The starting design was a 121-residue nanobody with no settled placement on its target, a Hint domain-containing protein from Mycobacteriaceae. All structures here were computed, as was the direction of each change in binding, and no measurement confirmed them.

Target: MAAESLTTPLTQHVPCAGQSFGPDTLVLMANGTKRPIAELKVGDRVWSVDPETGRTSGQPVEAVLVNHDTDLLDLTITNAADVTSVVHTTAKHPFYSTARAQTEPSEVSELAATTGGAIRPGAEWVDAKDLRPGDRLTTPFRDSVAQVAGSTSVFGTADMWDLTVANTHAFFVATVTAAVLVHNCPTQ

Starting nanobody: QVQLVETGGGLVQPGGSLRLSCAASGFTFSKSIMGWARQVPGKGLEWVSYILVDDLGLYQDSVKGRFTISRDNAKSTVYLQMNSLKPEDTAVYYCATLVDNEEKGTLEESWGQGTQVTVSS

Predicted structure:
Amino acid sequence: MAAESLTTPLTQHVPCAGQSFGPDTLVLMANGTKRPIAELKVGDRVWSVDPETGRTSGQPVEAVLVNHDTDLLDLTITNAADVTSVVHTTAKHPFYSTARAQTEPSEVSELAATTGGAIRPGAEWVDAKDLRPGDRLTTPFRDSVAQVAGSTSVFGTADMWDLTVANTHAFFVATVTAAVLVHNCPTQ
Amino acid sequence: QVQLVETGGGLVQPGGSLRLSCAASGFTFSKSIMGWARQVPGKGLEWVSYILVDDLGLYQDSVKGRFTISRDNAKSTVYLQMNSLKPEDTAVYYCATLVDNEEKGTLEESWGQGTQVTVSS
């Protein structure tokens, strides 16, 4: 049954455990609509941006991944009008931050040392658990008006979804009031 | 044939307000992403705001809290309400629509002719 390898291979060489979203999490599509992540299929086209260049594009979904995750986390974000909304995600899912809150400058220095290079000014991939109130997240504009309000660990286990997205390896998850850039599940 | 016609530009003092309008035709307006970009003197084009099919507005950081994008599907018109205007907002403002081109993997733009906004004492 070759089709099962597209939706079930938790052991297929890809380190994506704990990098997922709840099934009703909306994804910003290339045509400007929002669709629940659990409804997406390979070949569906998502809105994406290359965070290095700022180039906006439509990119095909190459894989849809479902995991049974235990490191659940609700990330609360605010939009430009201070309206809050929640992304149901996991502790290790990377979000692209354009500016970190200035409350812990020593952590930035240690991160640069541990990654073997200089941290790019104001921009980096940050696991959901490490986002702090005031951190700015990338929206479809590179200099985001979305900010982290906080996060809460959630008890339990759930079926959680992620995508592999061609070329840019990034896509936007959305709420009714915001859209923020997240990293895909790498197949390498 | 896509047509986008901007109106509502003009001269305004710092702190003032303007509302730009863009009348659209030649495509299914209610199912389209609409946006505003601007050509600031001495700089290239930069995106200012998009409005998604569900009317969610997205904004560049420099206009946060001051500009609001909206649309009226019955009139096939998108608006940009611009409050608390600053001299830095002086630009030609262009209306646009974005269309996914699957073959190229790009979001392609169709543009209006632009309307001048000047913020000056």
């Amino acid at each position: 049954m070759a089709a099962e390898s597209l939706t079930t291979p938790l052991t297929q060489h890809v380190p994506c455990a704990g990098q997922s979203f709840g099934p009703d999490t909306l994804v910003l599509m290339a045509n400007g609509t929002k669709r629940p992540i659990a409804e997406l299929k390979v070949g569906d086209r998502v809105w994406s941006v290359d965070p290095e260049t700022g180039r906006t594009s439509g990119q095909p979904v190459e894989a849809v991944l479902v995991n049974h995750d235990t490191d659940l986390l609700d990330l609360t974000i605010t939009n430009a009008a201070d309206v809050t909304s929640v992304v149901h995600t996991t502790a290790k899912h990377p979000f692209y931050s354009t500016a970190r809150a200035q409350t812990e400058p020593s952590e930035v220095s240690e991160l640069a040392a541990t990654t073997g290079g200089a941290i790019r000014p104001g921009a980096e991939w940050v696991d959901a658990k490490d986002l702090r109130p005031g951190d700015r997240l990338t929206t479809p504009f590179r200099d985001s008006v979305a900010q982290v309000a906080g996060s809460t660990s959630v008890f339990g286990t759930a079926d959680m979804w992620d995508l592999t997205v061609a070329n840019t390896h990034a896509f936007f998850v959305a709420t009714v009031t915001a859209a923020v850039l997240v990293h895909n599940c790498p197949t390498q | 044939q896509v047509q986008l016609v901007e109106t509502g530009g003009g001269l305004v003092q710092p702190g003032g307000s303007l509302r730009l309008s863009c009348a659209a035709s030649g495509f299914t307006f209610s199912k389209s992403i609409m946006g505003w970009a601007r050509q600031v003197p001495g700089k290239g084009l930069e995106w200012v705001s998009y409005i998604l099919v569900d009317d969610l507005g997205l904004y560049q950081d420099s206009v946060k809290g001051r500009f609001t994008i909206s649309r009226d599907n019955a009139k096939s018109t998108v608006y940009l309400q611009m409050n608390s205007l600053k001299p830095e907002d002086t630009a030609v403002y262009y209306c646009a629509t974005l269309v996914d081109n699957e073959e190229k993997g790009t979001l392609e733009e169709s543009w209006g002719q632009g309307t001048q906004v000047t913020v000056s004492s």

Numbering runs sequentially along each chain, not by an antibody scheme. Each round made one substitution in the incumbent, the best design up to that point.

The first round, T106Y in CDR3, gave a poorer predicted binder. Neither version docked convincingly, so no contact could be blamed, and Thr106 stayed.

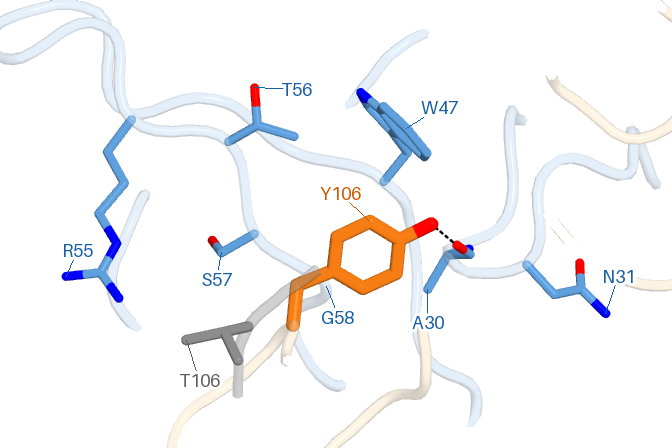
T106Y near target Trp47 and Arg55 to Gly58, with the old side chain gray, the new one orange and target residues blue. In every panel, a dashed line is a polar contact in that particular model; the description keeps to bonds found in a majority of the models.

D100E, also in CDR3, was inferior by the score. It kept the charge and added a methylene, but the placement remained too uncertain to interpret.

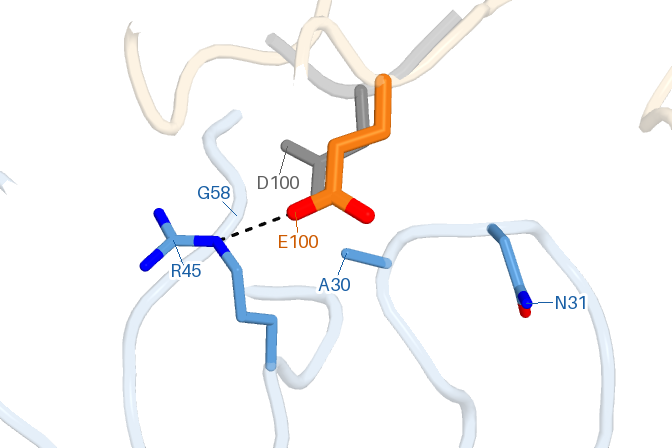
D100E with target Ala30, Asn31, Arg45 and Gly58.

L107Y left the score about level. An aromatic ring at this CDR3 position brought no reliable pose, and the starting design remained the incumbent.

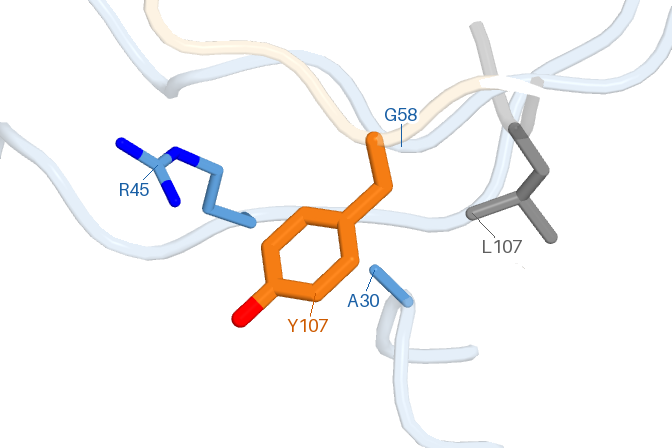
L107Y with target Ala30, Arg45 and Gly58, the old binder superposed on the new pose.

In CDR2, Y50W made a poorer predicted binder. With the complex still ill defined, there were no contacts to explain why the larger ring was disfavored.

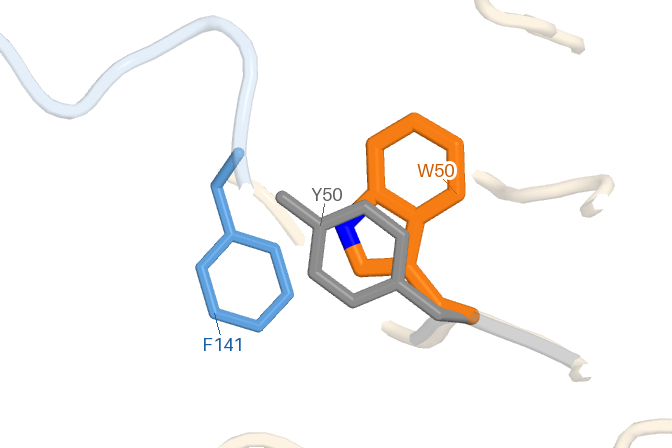
Y50W with target Phe141, the old binder superposed on the new pose.

L52I, in the same loop, was inferior by the score. Moving the side chain's branch closer to the backbone left the docking unresolved, and Leu52 was retained.

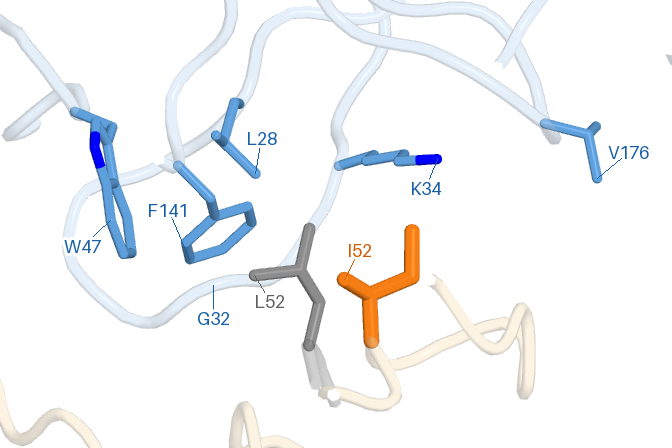
L52I with target Leu28, Gly32, Lys34, Trp47 and Phe141.

L58F, again in CDR2, produced a better predicted binder and became the incumbent. The nanobody now had a credible pose, in which Phe58 lay against Pro140, Phe141 and Ser144 of a target loop. Proline and phenylalanine rings are good partners for an aromatic face, which probably offered this patch more than leucine could.

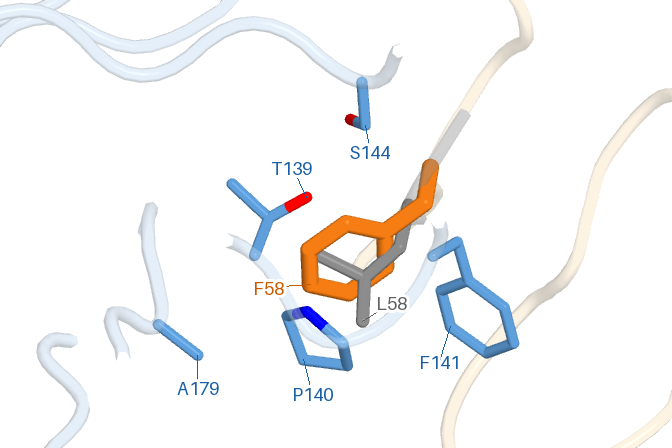
L58F with target Pro140, Phe141 and Ser144.

Tried on this new background, D100E was far inferior by the score. Asp100 had rested against target Ala30 and formed a salt bridge with target Arg45, whereas the glutamate version had no dependable pose. Since the charge was unchanged, the reach of the carboxylate presumably mattered, consistent with the earlier result here.

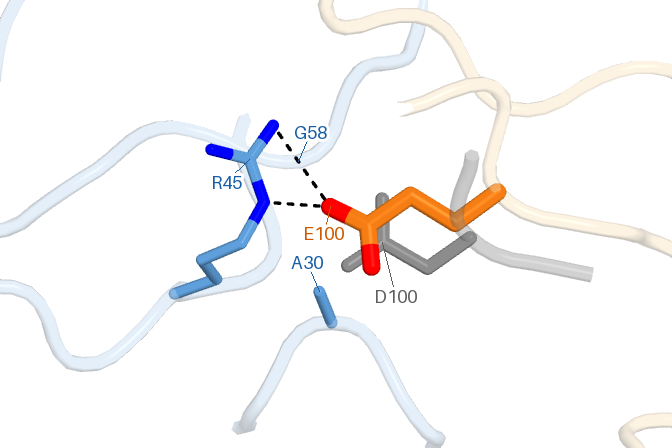
D100E with target Ala30, Arg45 and Gly58.

L56I in CDR2 yielded a much poorer predicted binder. Leu56 had leaned on target Thr177 and Ala178, and with isoleucine the defined pose disappeared. The two are isomers, so shape or backbone preference was a likelier cause than hydrophobicity.

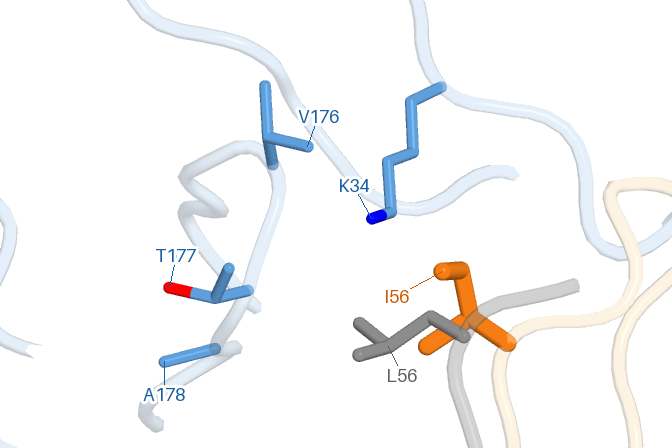
L56I with target Lys34 and Val176 to Ala178.

With F58D, the design was far inferior by the score. The ring that had covered target Pro140, Phe141 and Ser144 gave way to a small carboxylate, and the docking became uncertain again. A charge would be poorly accommodated on that largely nonpolar patch. Taken with the leucine result, this suggested a preference for an aromatic residue, and Phe58 stayed.

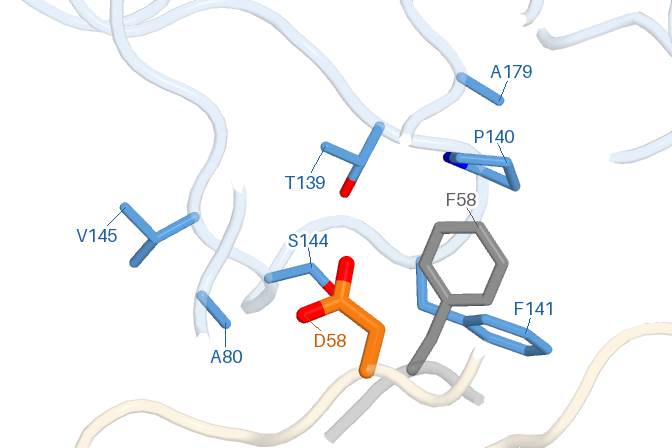
F58D with target Thr139 to Phe141, Ser144 and Val145.

L52G gave a much better predicted binder and took over as the incumbent. Leu52 had only grazed target Leu28, Gly32, Lys34 and Phe141, and glycine merely brushed target Asn31 and Gly32, but the whole nanobody shifted. Its Tyr50 now met target Trp47, while its Val53 settled against target Asn31 and made a main-chain hydrogen bond with it.

The move cost the salt bridge from binder Asp54 to target Lys34, along with the contacts of binder Leu56 with target Thr177 and binder Phe58 with target Pro140. Removing the side chain, or freeing the backbone, probably let CDR2 seat more favorably, which the equally bulky isoleucine would not have allowed.

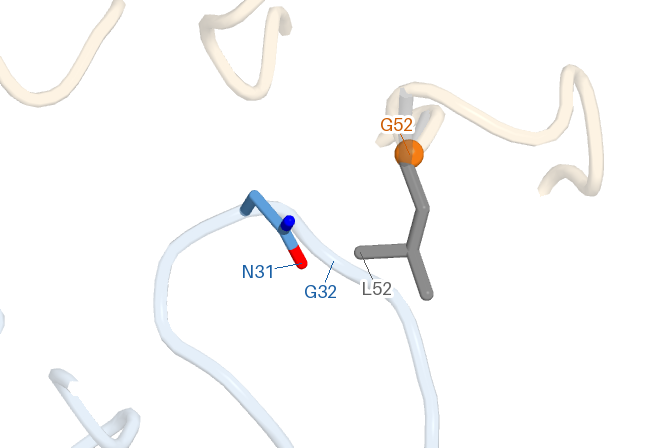
L52G with target Asn31 and Gly32, the old binder superposed on the new pose.

L98Y in CDR3 was far inferior by the score. Leu98 had sat against target Ser57, whereas tyrosine lay on target Trp47 and Thr56. Binder Leu107 traded target Arg45 for Trp47 and Ser57, and binder Glu102 reached that arginine. Meanwhile, binder Ile33 lost target Asn31 and binder Gln60 lost target Phe141. The larger ring seemed to have disturbed a better arrangement, and Leu98 was kept.

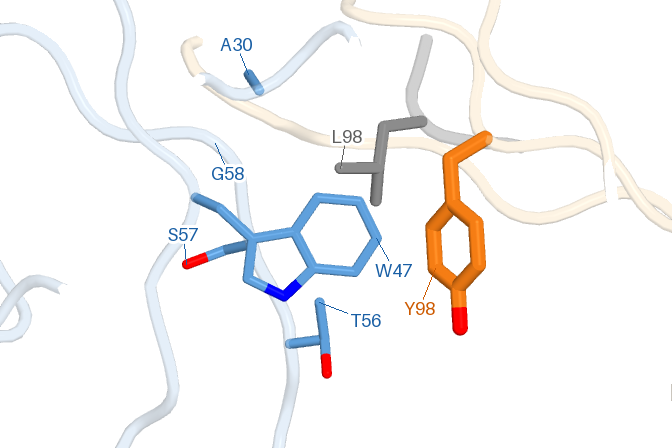
L98Y with target Trp47, Thr56, Ser57 and Gly58.

L107H was neither better nor poorer as a predicted binder. Like leucine, histidine lay against target Arg45 and Gly58 and kept a main-chain hydrogen bond with Gly58. It added a hydrogen bond to that arginine, while binder Leu45 gained a backbone hydrogen bond to target Arg142 and binder Leu98 touched target Trp47. These additions brought no clear benefit, perhaps because the new polar bonds only replaced bonds to water. The incumbent stood.

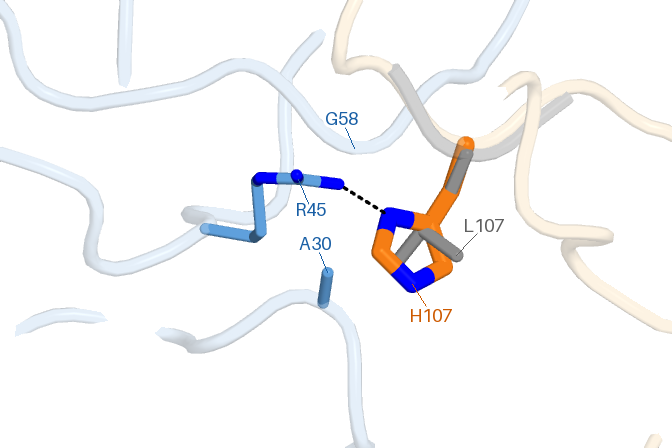
L107H with target Ala30, Arg45 and Gly58.

At the same position, L107P made a much poorer predicted binder. The contacts did not explain it: proline still touched target Arg45 and Gly58, the main-chain hydrogen bond survived, and binder Tyr50 even gained target Gly32. Leucine, tyrosine and histidine had all been tolerated here, so proline's constrained backbone or missing amide hydrogen was the likelier problem.

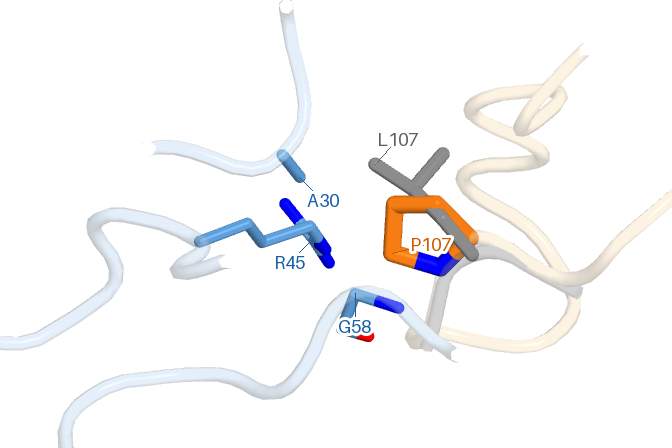
L107P with target Ala30, Arg45 and Gly58.

I33L in CDR1 was superior by the score and was carried forward. Isoleucine had contacted target Asn31, Gly32 and Trp47, and leucine kept only Asn31 and Trp47. The gain therefore did not come from extra partners, though leucine's shape may have suited the tryptophan surface better.

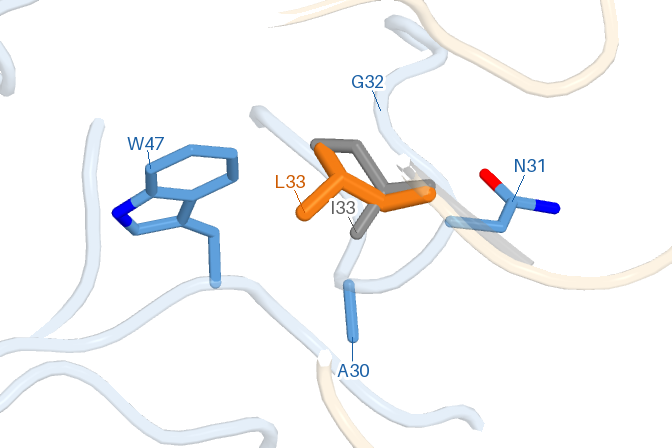
I33L with target Ala30, Asn31, Gly32 and Trp47.

T106S was essentially equivalent by the score, and Thr106 remained. Both residues only skimmed target Arg45, Gly58, Gln59, Pro60 and Asn167, so the threonine methyl apparently contributed little at this edge of the interface.

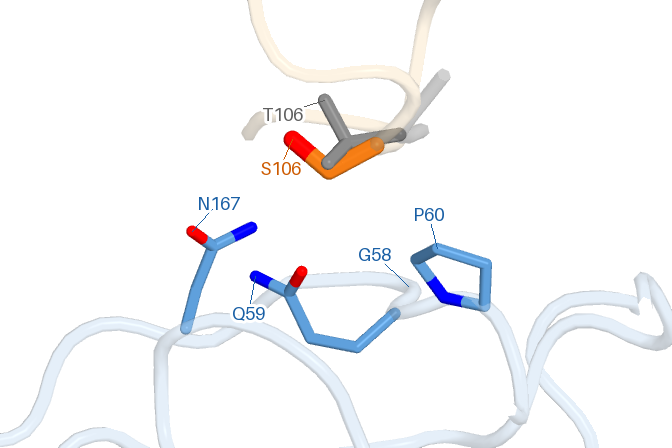
T106S with target Gly58, Gln59, Pro60 and Asn167.

The best design overall carried I33L/L52G/L58F. It was a far better predicted binder than the starting nanobody, and its interface was modelled with confidence.

Final nanobody: QVQLVETGGGLVQPGGSLRLSCAASGFTFSKSLMGWARQVPGKGLEWVSYIGVDDLGFYQDSVKGRFTISRDNAKSTVYLQMNSLKPEDTAVYYCATLVDNEEKGTLEESWGQGTQVTVSS

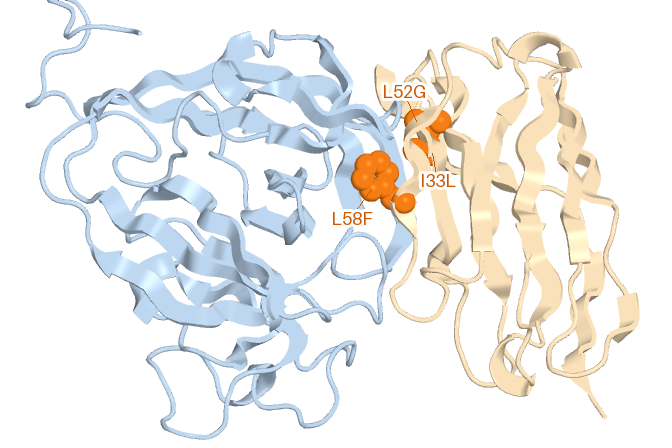
The final complex, with the target pale blue, the binder pale orange and the side chains that differ from the start as orange spheres.

On this target, the predictions favor aromatic and aliphatic cover for two exposed rings, Phe141 and Trp47. In the final model, target Phe141 was enclosed by the binder's Trp47, Tyr50, Phe58 and Gln60, with Phe58 also lying against target Lys34. Target Trp47 was covered by binder Tyr50 and Leu33. An aromatic residue at binder position 58, leucine at 33 and glycine at 52 were the preferred choices, the glycine apparently helping Val53 pair its backbone with target Asn31.

Along the target strand from Thr56 to Gly58, the models favor a moderately sized nonpolar side chain at binder position 98 and a main-chain hydrogen bond from position 107, where leucine or histidine served. Binder Glu109 and Trp47 added hydrogen bonds to target Thr56. The short acid Asp100 was the preferred partner for target Arg45, and a small hydroxyl residue sufficed at 106. The framework also took part, though it was never varied. Its Asp61 hydrogen-bonded to target Ser144 and Val145, and its Lys43 formed a salt bridge with target Asp143, which also had the like-charged binder Glu46 nearby.

The predictions argue against aspartate at binder position 58, the longer glutamate at 100, tyrosine at 98 and proline at 107. Isoleucine at 56 was disfavored before the pose shifted, and tryptophan at 50, isoleucine at 52 and tyrosine at 106 before any pose was established, so those warnings are less certain for the final interface.